Q: Which residue stands out at this site?

A: A tyrosine, set among helices on an HPt domain-containing protein from Algimonas. The binder is a nanobody, numbered sequentially along its chain, as is the target. Every structure and binding verdict here is computed, not measured.

Q: The target sequence is: MSERQIDFDHLNKYVGGDVALTREIFGLFVHQTEMWGRGLDPASDDDVWESVTHSLKGSAKAVGAVNLATLCEAAEALVGDKRRMGARDVAVQNIEFAIEQIRTEIQRWEHAQSLKDLRGE

The starting nanobody is: QVQLVESGGGLVRPGGSLRLSCAASGSNFDAVSMGWYRQAPGKQRELVARILRNGTMEYADSVKGRFTISRDNAKNAVYLQMNSLKPEDTAVYYCNALRFDGGLESYWGQGTQVTVSS

Structure prediction before any mutation:
Amino acid sequence: MSERQIDFDHLNKYVGGDVALTREIFGLFVHQTEMWGRGLDPASDDDVWESVTHSLKGSAKAVGAVNLATLCEAAEALVGDKRRMGARDVAVQNIEFAIEQIRTEIQRWEHAQSLKDLRGE
Amino acid sequence: QVQLVESGGGLVRPGGSLRLSCAASGSNFDAVSMGWYRQAPGKQRELVARILRNGTMEYADSVKGRFTISRDNAKNAVYLQMNSLKPEDTAVYYCNALRFDGGLESYWGQGTQVTVSS
């Protein structure tokens, strides 16, 4: 069984299982991760790096994506004395992979809802 | 800190109308969802109406055709026009807003009493 990246129990505290609101939240996640992901550059100034990773962490927390949130928090710390050669490159690779896993999970969720909508469920 | 400020509750006869208003106080506040829940004595809080940023509206079956929700995004305000009120609509009505910024954050008003009594 594949490891789930989205914590639906967390999400349901806010949306109560509402499909339309969940779809809106997932759309915001995809949009925000595309927008901030374009700025996820190991060569960025510390301020830019912190801002981008912090924003991605927020998007992760919104959908209960604990793994992505943890990766973003660790990446956020890679500034100043803690900015080591190659560390940001690895962080970017891990973050991008985690985002793609979540996007795939969202697509699977959307497909399942579309089938329910066609049957009137 | 963002606070939701409700108004418009009160006592009304069956068949009457009330308009509830709710606005976020403070700085600009962009909510994914704004809406109204209600709680009658001894019952669980239930969704009455919700309106998303994109204009999608949802209503509880018990209020469809009688209640109309609307939203002013510039003012971060939501309104509930309640027509053809029934004693069964008697409850404390709570404004709710859901924000997507640094995570999901849910904000609730203090509640406003709506009483429909013959």
């Amino acid at each position: 069984m594949s490891e789930r990246q989205i914590d639906f129990d967390h999400l349901n505290k806010y949306v109560g299982g509402d499909v339309a609101l969940t779809r809106e939240i997932f759309g915001l996640f995809v949009h925000q991760t595309e927008m901030w992901g374009r700025g996820l550059d190991p060569a960025s100034d510390d301020d830019v790096w912190e801002s981008v990773t912090h924003s991605l962490k927020g998007s992760a927390k919104a959908v209960g994506a604990v793994n992505l949130a943890t990766l973003c928090e660790a990446a956020e710390a890679l500034v100043g004395d803690k900015r080591r050669m190659g560390a940001r490159d690895v962080a970017v690779q891990n973050i991008e992979f985690a985002i793609e896993q979540i996007r795939t999970e969202i697509q699977r969720w959307e497909h399942a809802q579309s089938l329910k909508d066609l049957r009137g469920e | 800190q963002v606070q939701l400020v409700e108004s418009g509750g009160g006592l009304v006869r069956p068949g009457g109308s009330l308009r509830l208003s709710c606005a976020a106080s403070g700085s600009n506040f962009d909510a994914v969802s704004m809406g109204w829940y209600r709680q009658a004595p001894g019952k669980q809080r239930e969704l009455v109406a919700r309106i998303l940023r994109n204009g999608t509206m949802e209503y509880a079956d018990s209020v469809k055709g009688r209640f109309t929700i609307s939203r002013d995004n510039a003012k971060n305000a939501v309104y509930l026009q309640m027509n053809s009120l029934k004693p069964e609509d008697t409850a404390v009505y709570y404004c709710n807003a859901l924000r997507f910024d640094g995570g999901l954050e849910s904000y609730w008003g203090q509640g406003t009493q709506v009483t429909v009594s013959s």

Quick sanity check on N54S: predicted gain, loss, or wash?

A: Gain. In CDR2, N54 only grazes target E24, whereas serine hydrogen-bonds to it through both backbone and side chain. The shorter residue probably lets the loop settle closer, since binder L52 now reaches E24 too. This becomes the baseline.

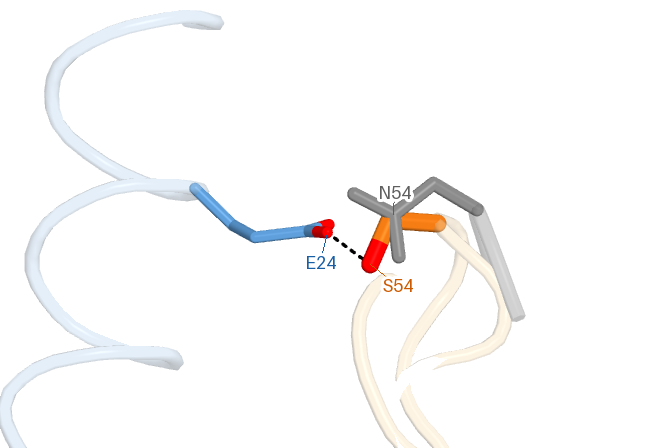
N54S beside target E24, with the old side chain gray, the new one orange and target residues blue. Throughout, dashed lines are the polar contacts of just the one model drawn; some don't hold up in repeat predictions, and the text doesn't count them.

Q: Relative to the baseline, is L52M predicted to bind tighter or looser?

A: Neither. Methionine covers the same target residues as leucine, A20, L21 and E24, suggesting that another flexible hydrophobic chain serves here. The baseline keeps leucine.

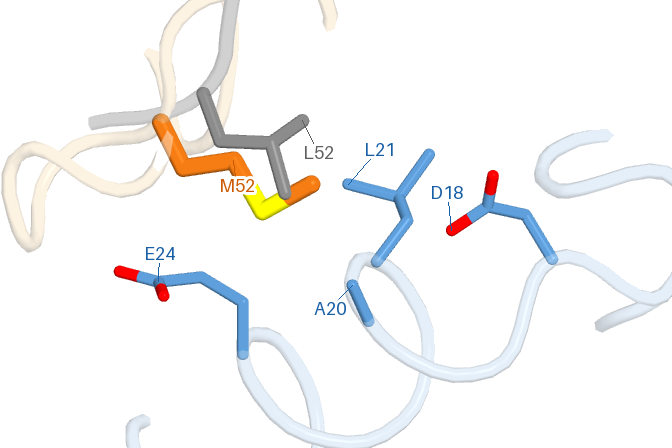
L52M with target D18, A20, L21 and E24.

Q: Is E58R/L104A a predicted improvement?

A: No, a large step backward, with no reliable pose. Binder E58 sits near the like-charged target D18, so arginine looks sensible. But alanine removes most of CDR3's L104, which rests against target Y14, I25 and A62. Either swap could be responsible.

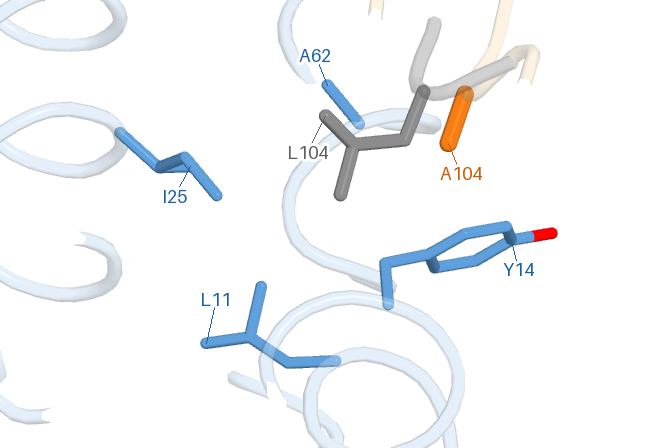
L104A with target L11, Y14, I25 and A62.

Q: What verdict would you give L52N?

A: Unfavourable; predicted binding drops. Asparagine still meets target L21 and E24 but loses A20, and binder L98 slips off L21. A polar amide seems a poor cover for this greasy patch.

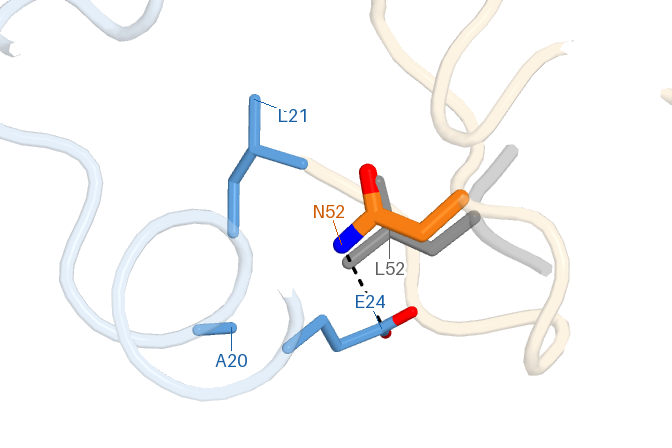
L52N with target A20, L21 and E24.

Q: Evaluate T56I/G102D: better binder, worse, or equivalent?

A: Better, as modelled. CDR2's T56 has no stable contact, while isoleucine leans on target A20. In CDR3, a glycine that skims target G58 becomes an aspartate salt-bridged to target K61. Either may help, and both join the baseline.

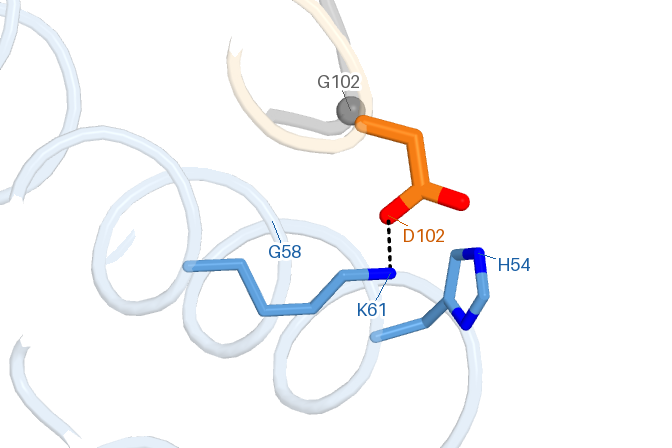
G102D with target H54, G58 and K61.

Q: Quick check on E58H/L98S: gain, loss, or wash?

A: A large predicted loss. Histidine removes the charge repulsion at target D18 but hardly touches it. Serine gives up L98's hold on target Y14 and L21. The salt bridge to target K61 and binder G103's backbone hydrogen bond to target G58 also vanish. CDR3 may have lost a support, though neither swap is tested alone.

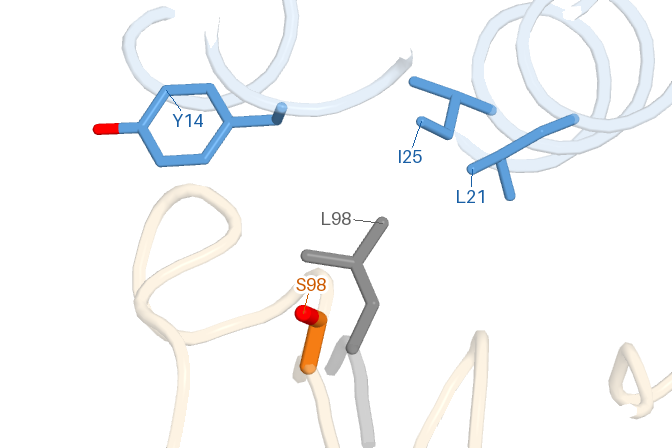
L98S with target Y14, L21 and I25.

Q: Is the S33F mutant tighter or looser?

A: Looser, by prediction. This CDR1 serine only brushes target L21, and phenylalanine presses against it. New hydrogen bonds reach target Q32 and Y14, but binder D102 loses its salt bridge. The ring may shift the binder at a net cost.

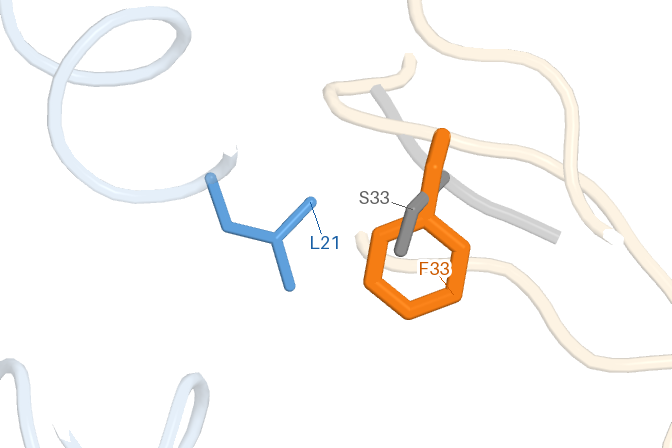
S33F beside target L21.

Q: Does N28L/M57I improve on the baseline?

A: No, it's a big predicted setback. Neither position, in CDR1 and CDR2 respectively, holds the target before or after. Binder L52 loses target L21, while binder V32 and L104 gain contacts. These shifts don't readily explain so large a drop.

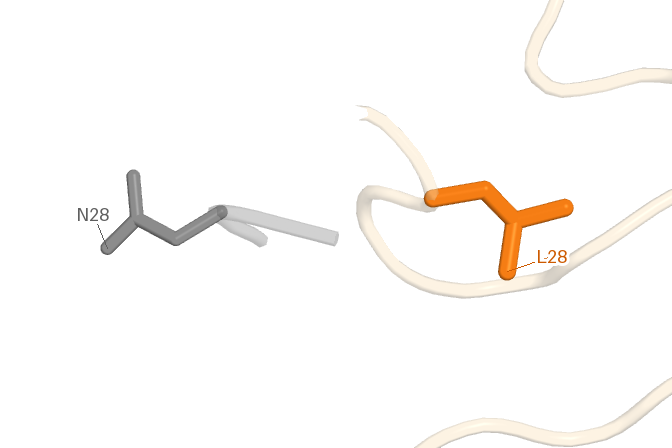
N28L, with the old binder laid onto the new pose and no target residue close enough to draw.

Q: Your verdict on L52H/G103S?

A: Strongly unfavourable in the model, with no trustworthy pose. Histidine brings a polar ring to the patch at target A20 and L21. Serine may hinder the backbone shape that lets G103 bond to target G58. Their effects can't be separated.

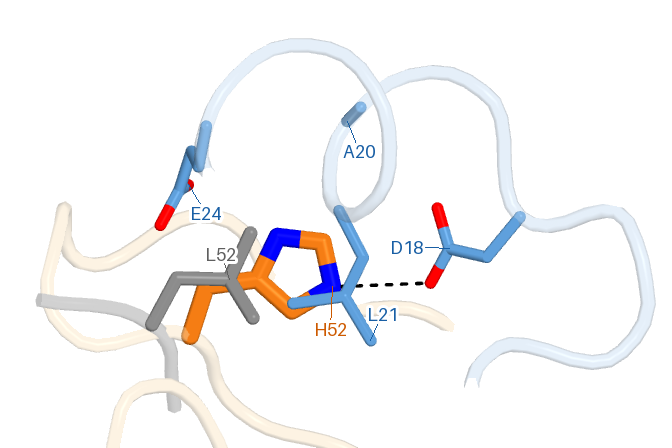
L52H with target D18, A20, L21 and E24.

Q: Evaluate L52R/L104E: better, worse, or equivalent?

A: Far worse, as computed, and the pose is uncertain. Both leucines cover largely nonpolar target surface, L52 at A20 and L21, and L104 at Y14, I25 and A62. Burying charges there is probably costly.

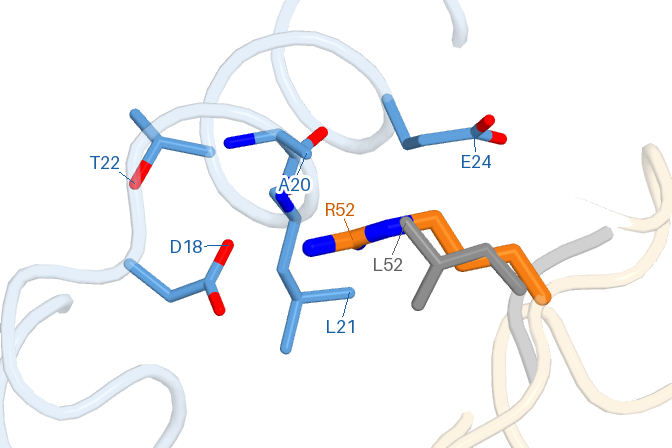
L52R laid onto the earlier design's pose, with target D18, A20, L21, T22 and E24.

Q: F100S/D101L: gain, loss, or wash?

A: A heavy predicted loss. CDR3's F100 nestles among target I25, L28, F29, Q32, S59 and A62, while serine offers only a backbone hydrogen bond to Q32. Binder position 101 stays marginal either way. The missing ring is the likelier cause, though this pair can't prove it.

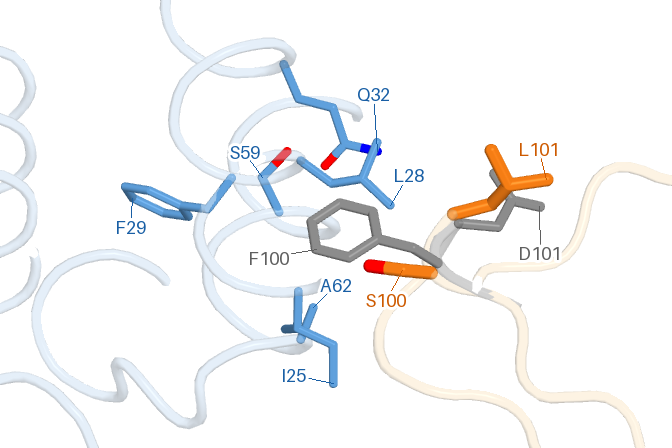
F100S/D101L with target I25, L28, F29, Q32, S59 and A62.

Q: Is V32F/D102Q tighter or looser?

A: Predicted to be much looser, with no dependable pose. CDR1's V32 lies against target L21, where a ring may not fit, and glutamine lacks the charge that pairs with target K61. The blame can't be assigned.

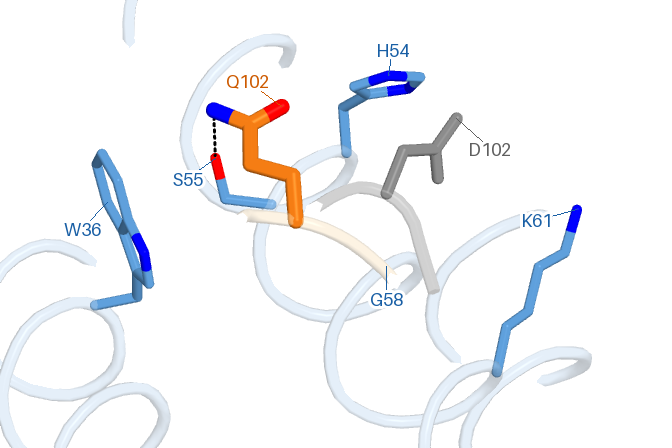
D102Q with target W36, H54, S55, G58 and K61.

Q: Is N28L/D101G an improvement?

A: Yes, a predicted improvement, and both swaps enter the baseline. Binder position 28 still has no stable contact, and 101 still skims target G58 and S59, so contacts don't explain it. Glycine might relax the CDR3 turn, but N28L's opposite outcomes with different partners don't isolate either swap.

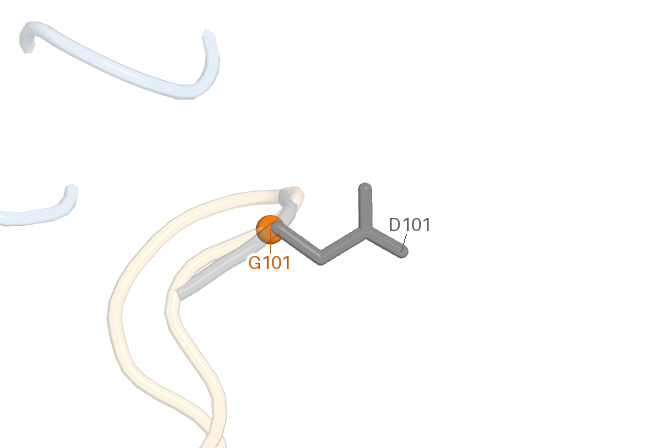
D101G, with no target residue close enough to draw.

Q: What verdict does L52N/D102H get?

A: Unfavourable; modelled binding falls. Asparagine hydrogen-bonds to target E24 but again loses A20. Histidine gives up the salt bridge to target K61 and only grazes target H54 and G58. L52N already hurts alone, so histidine's share is unclear.

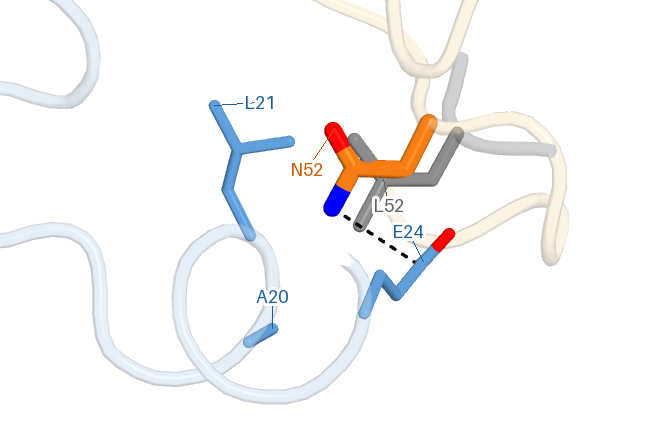
L52N with target A20, L21 and E24.

Q: Evaluate F100H: better, worse, or equivalent?

A: A much worse binder, by prediction. Histidine keeps target L28 and A62 and hydrogen-bonds to Q32, but loses I25, F29 and S59. This lone swap suggests the pocket needs a large nonpolar ring, which a hydrogen bond can't replace.

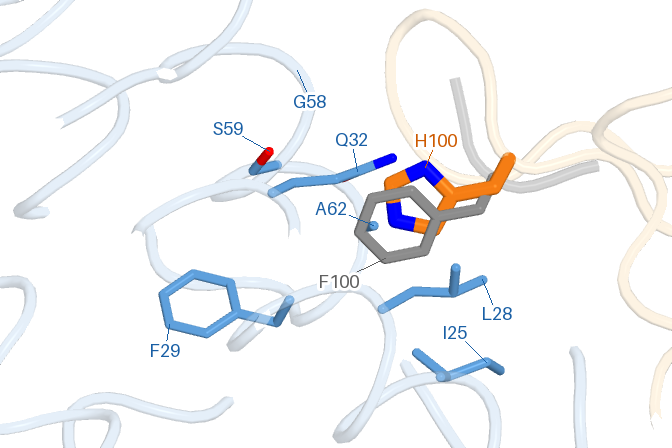
F100H with target I25, L28, F29, Q32, G58, S59 and A62.

Q: Quick check on L52R alone: gain, loss, or wash?

A: A large predicted loss, with no convincing pose, so arginine is damaging even without L104E. Although target D18 and E24 are nearby, the position apparently needs hydrophobic cover for A20 and L21 more than a complementary charge.

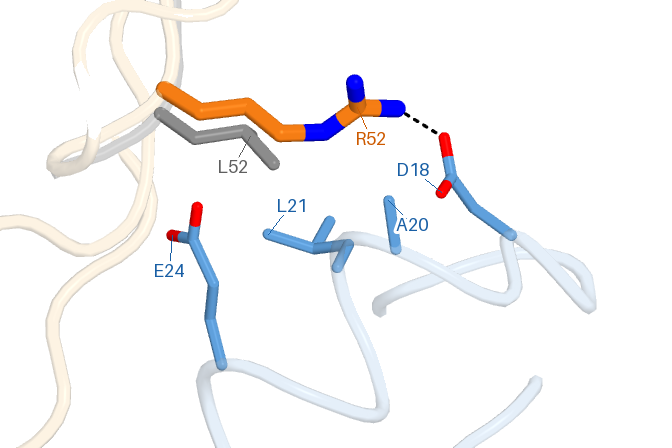
L52R with target D18, A20, L21 and E24.

Q: Is R50K/I56L tighter or looser?

A: Neither; predicted affinity roughly matches the baseline, which stays. In CDR2, lysine preserves R50's salt bridge to target D18, though not its packing there. Binder I56 by now only skims target A20 and E24, and leucine just brushes A20.

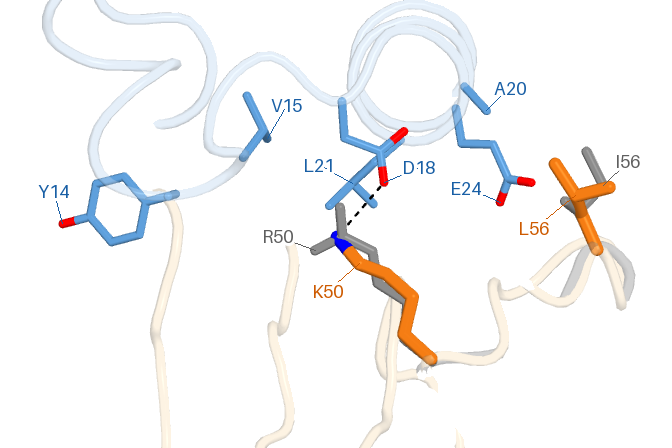
R50K/I56L with target Y14, V15, D18, A20, L21 and E24.

Q: Which design comes out best overall?

A: The one carrying N28L/N54S/T56I/D101G/G102D, predicted to bind far better than the start, with a confidently modelled interface.

Its sequence is: QVQLVESGGGLVRPGGSLRLSCAASGSLFDAVSMGWYRQAPGKQRELVARILRSGIMEYADSVKGRFTISRDNAKNAVYLQMNSLKPEDTAVYYCNALRFGDGLESYWGQGTQVTVSS

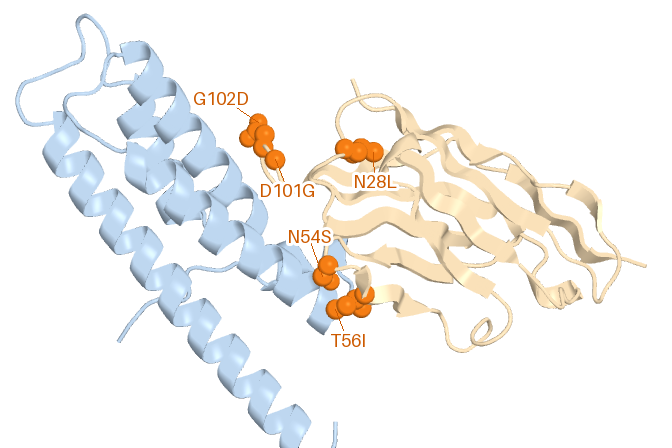
The final complex, with the target pale blue, the binder pale orange and side chains that differ from the start as orange spheres.

Q: What does this target want from a binder?

A: The predictions favor a hydrophobic centre with polar partners around it. Binder F100 fills the pocket around target I25, L28, F29 and A62, and leucine or methionine at binder 52 covers target A20 and L21. Binder L98 and L104 flank target Y14, though their importance rests on paired swaps.

At the rim, the models favor serine at binder 54 for target E24, a positive residue at 50 for target D18, and probably aspartate at 102 for target K61, with G103 bonding to the target backbone. They disfavor polar or charged replacements at binder 52, a smaller or more polar residue at 100, and a bulky ring at 33.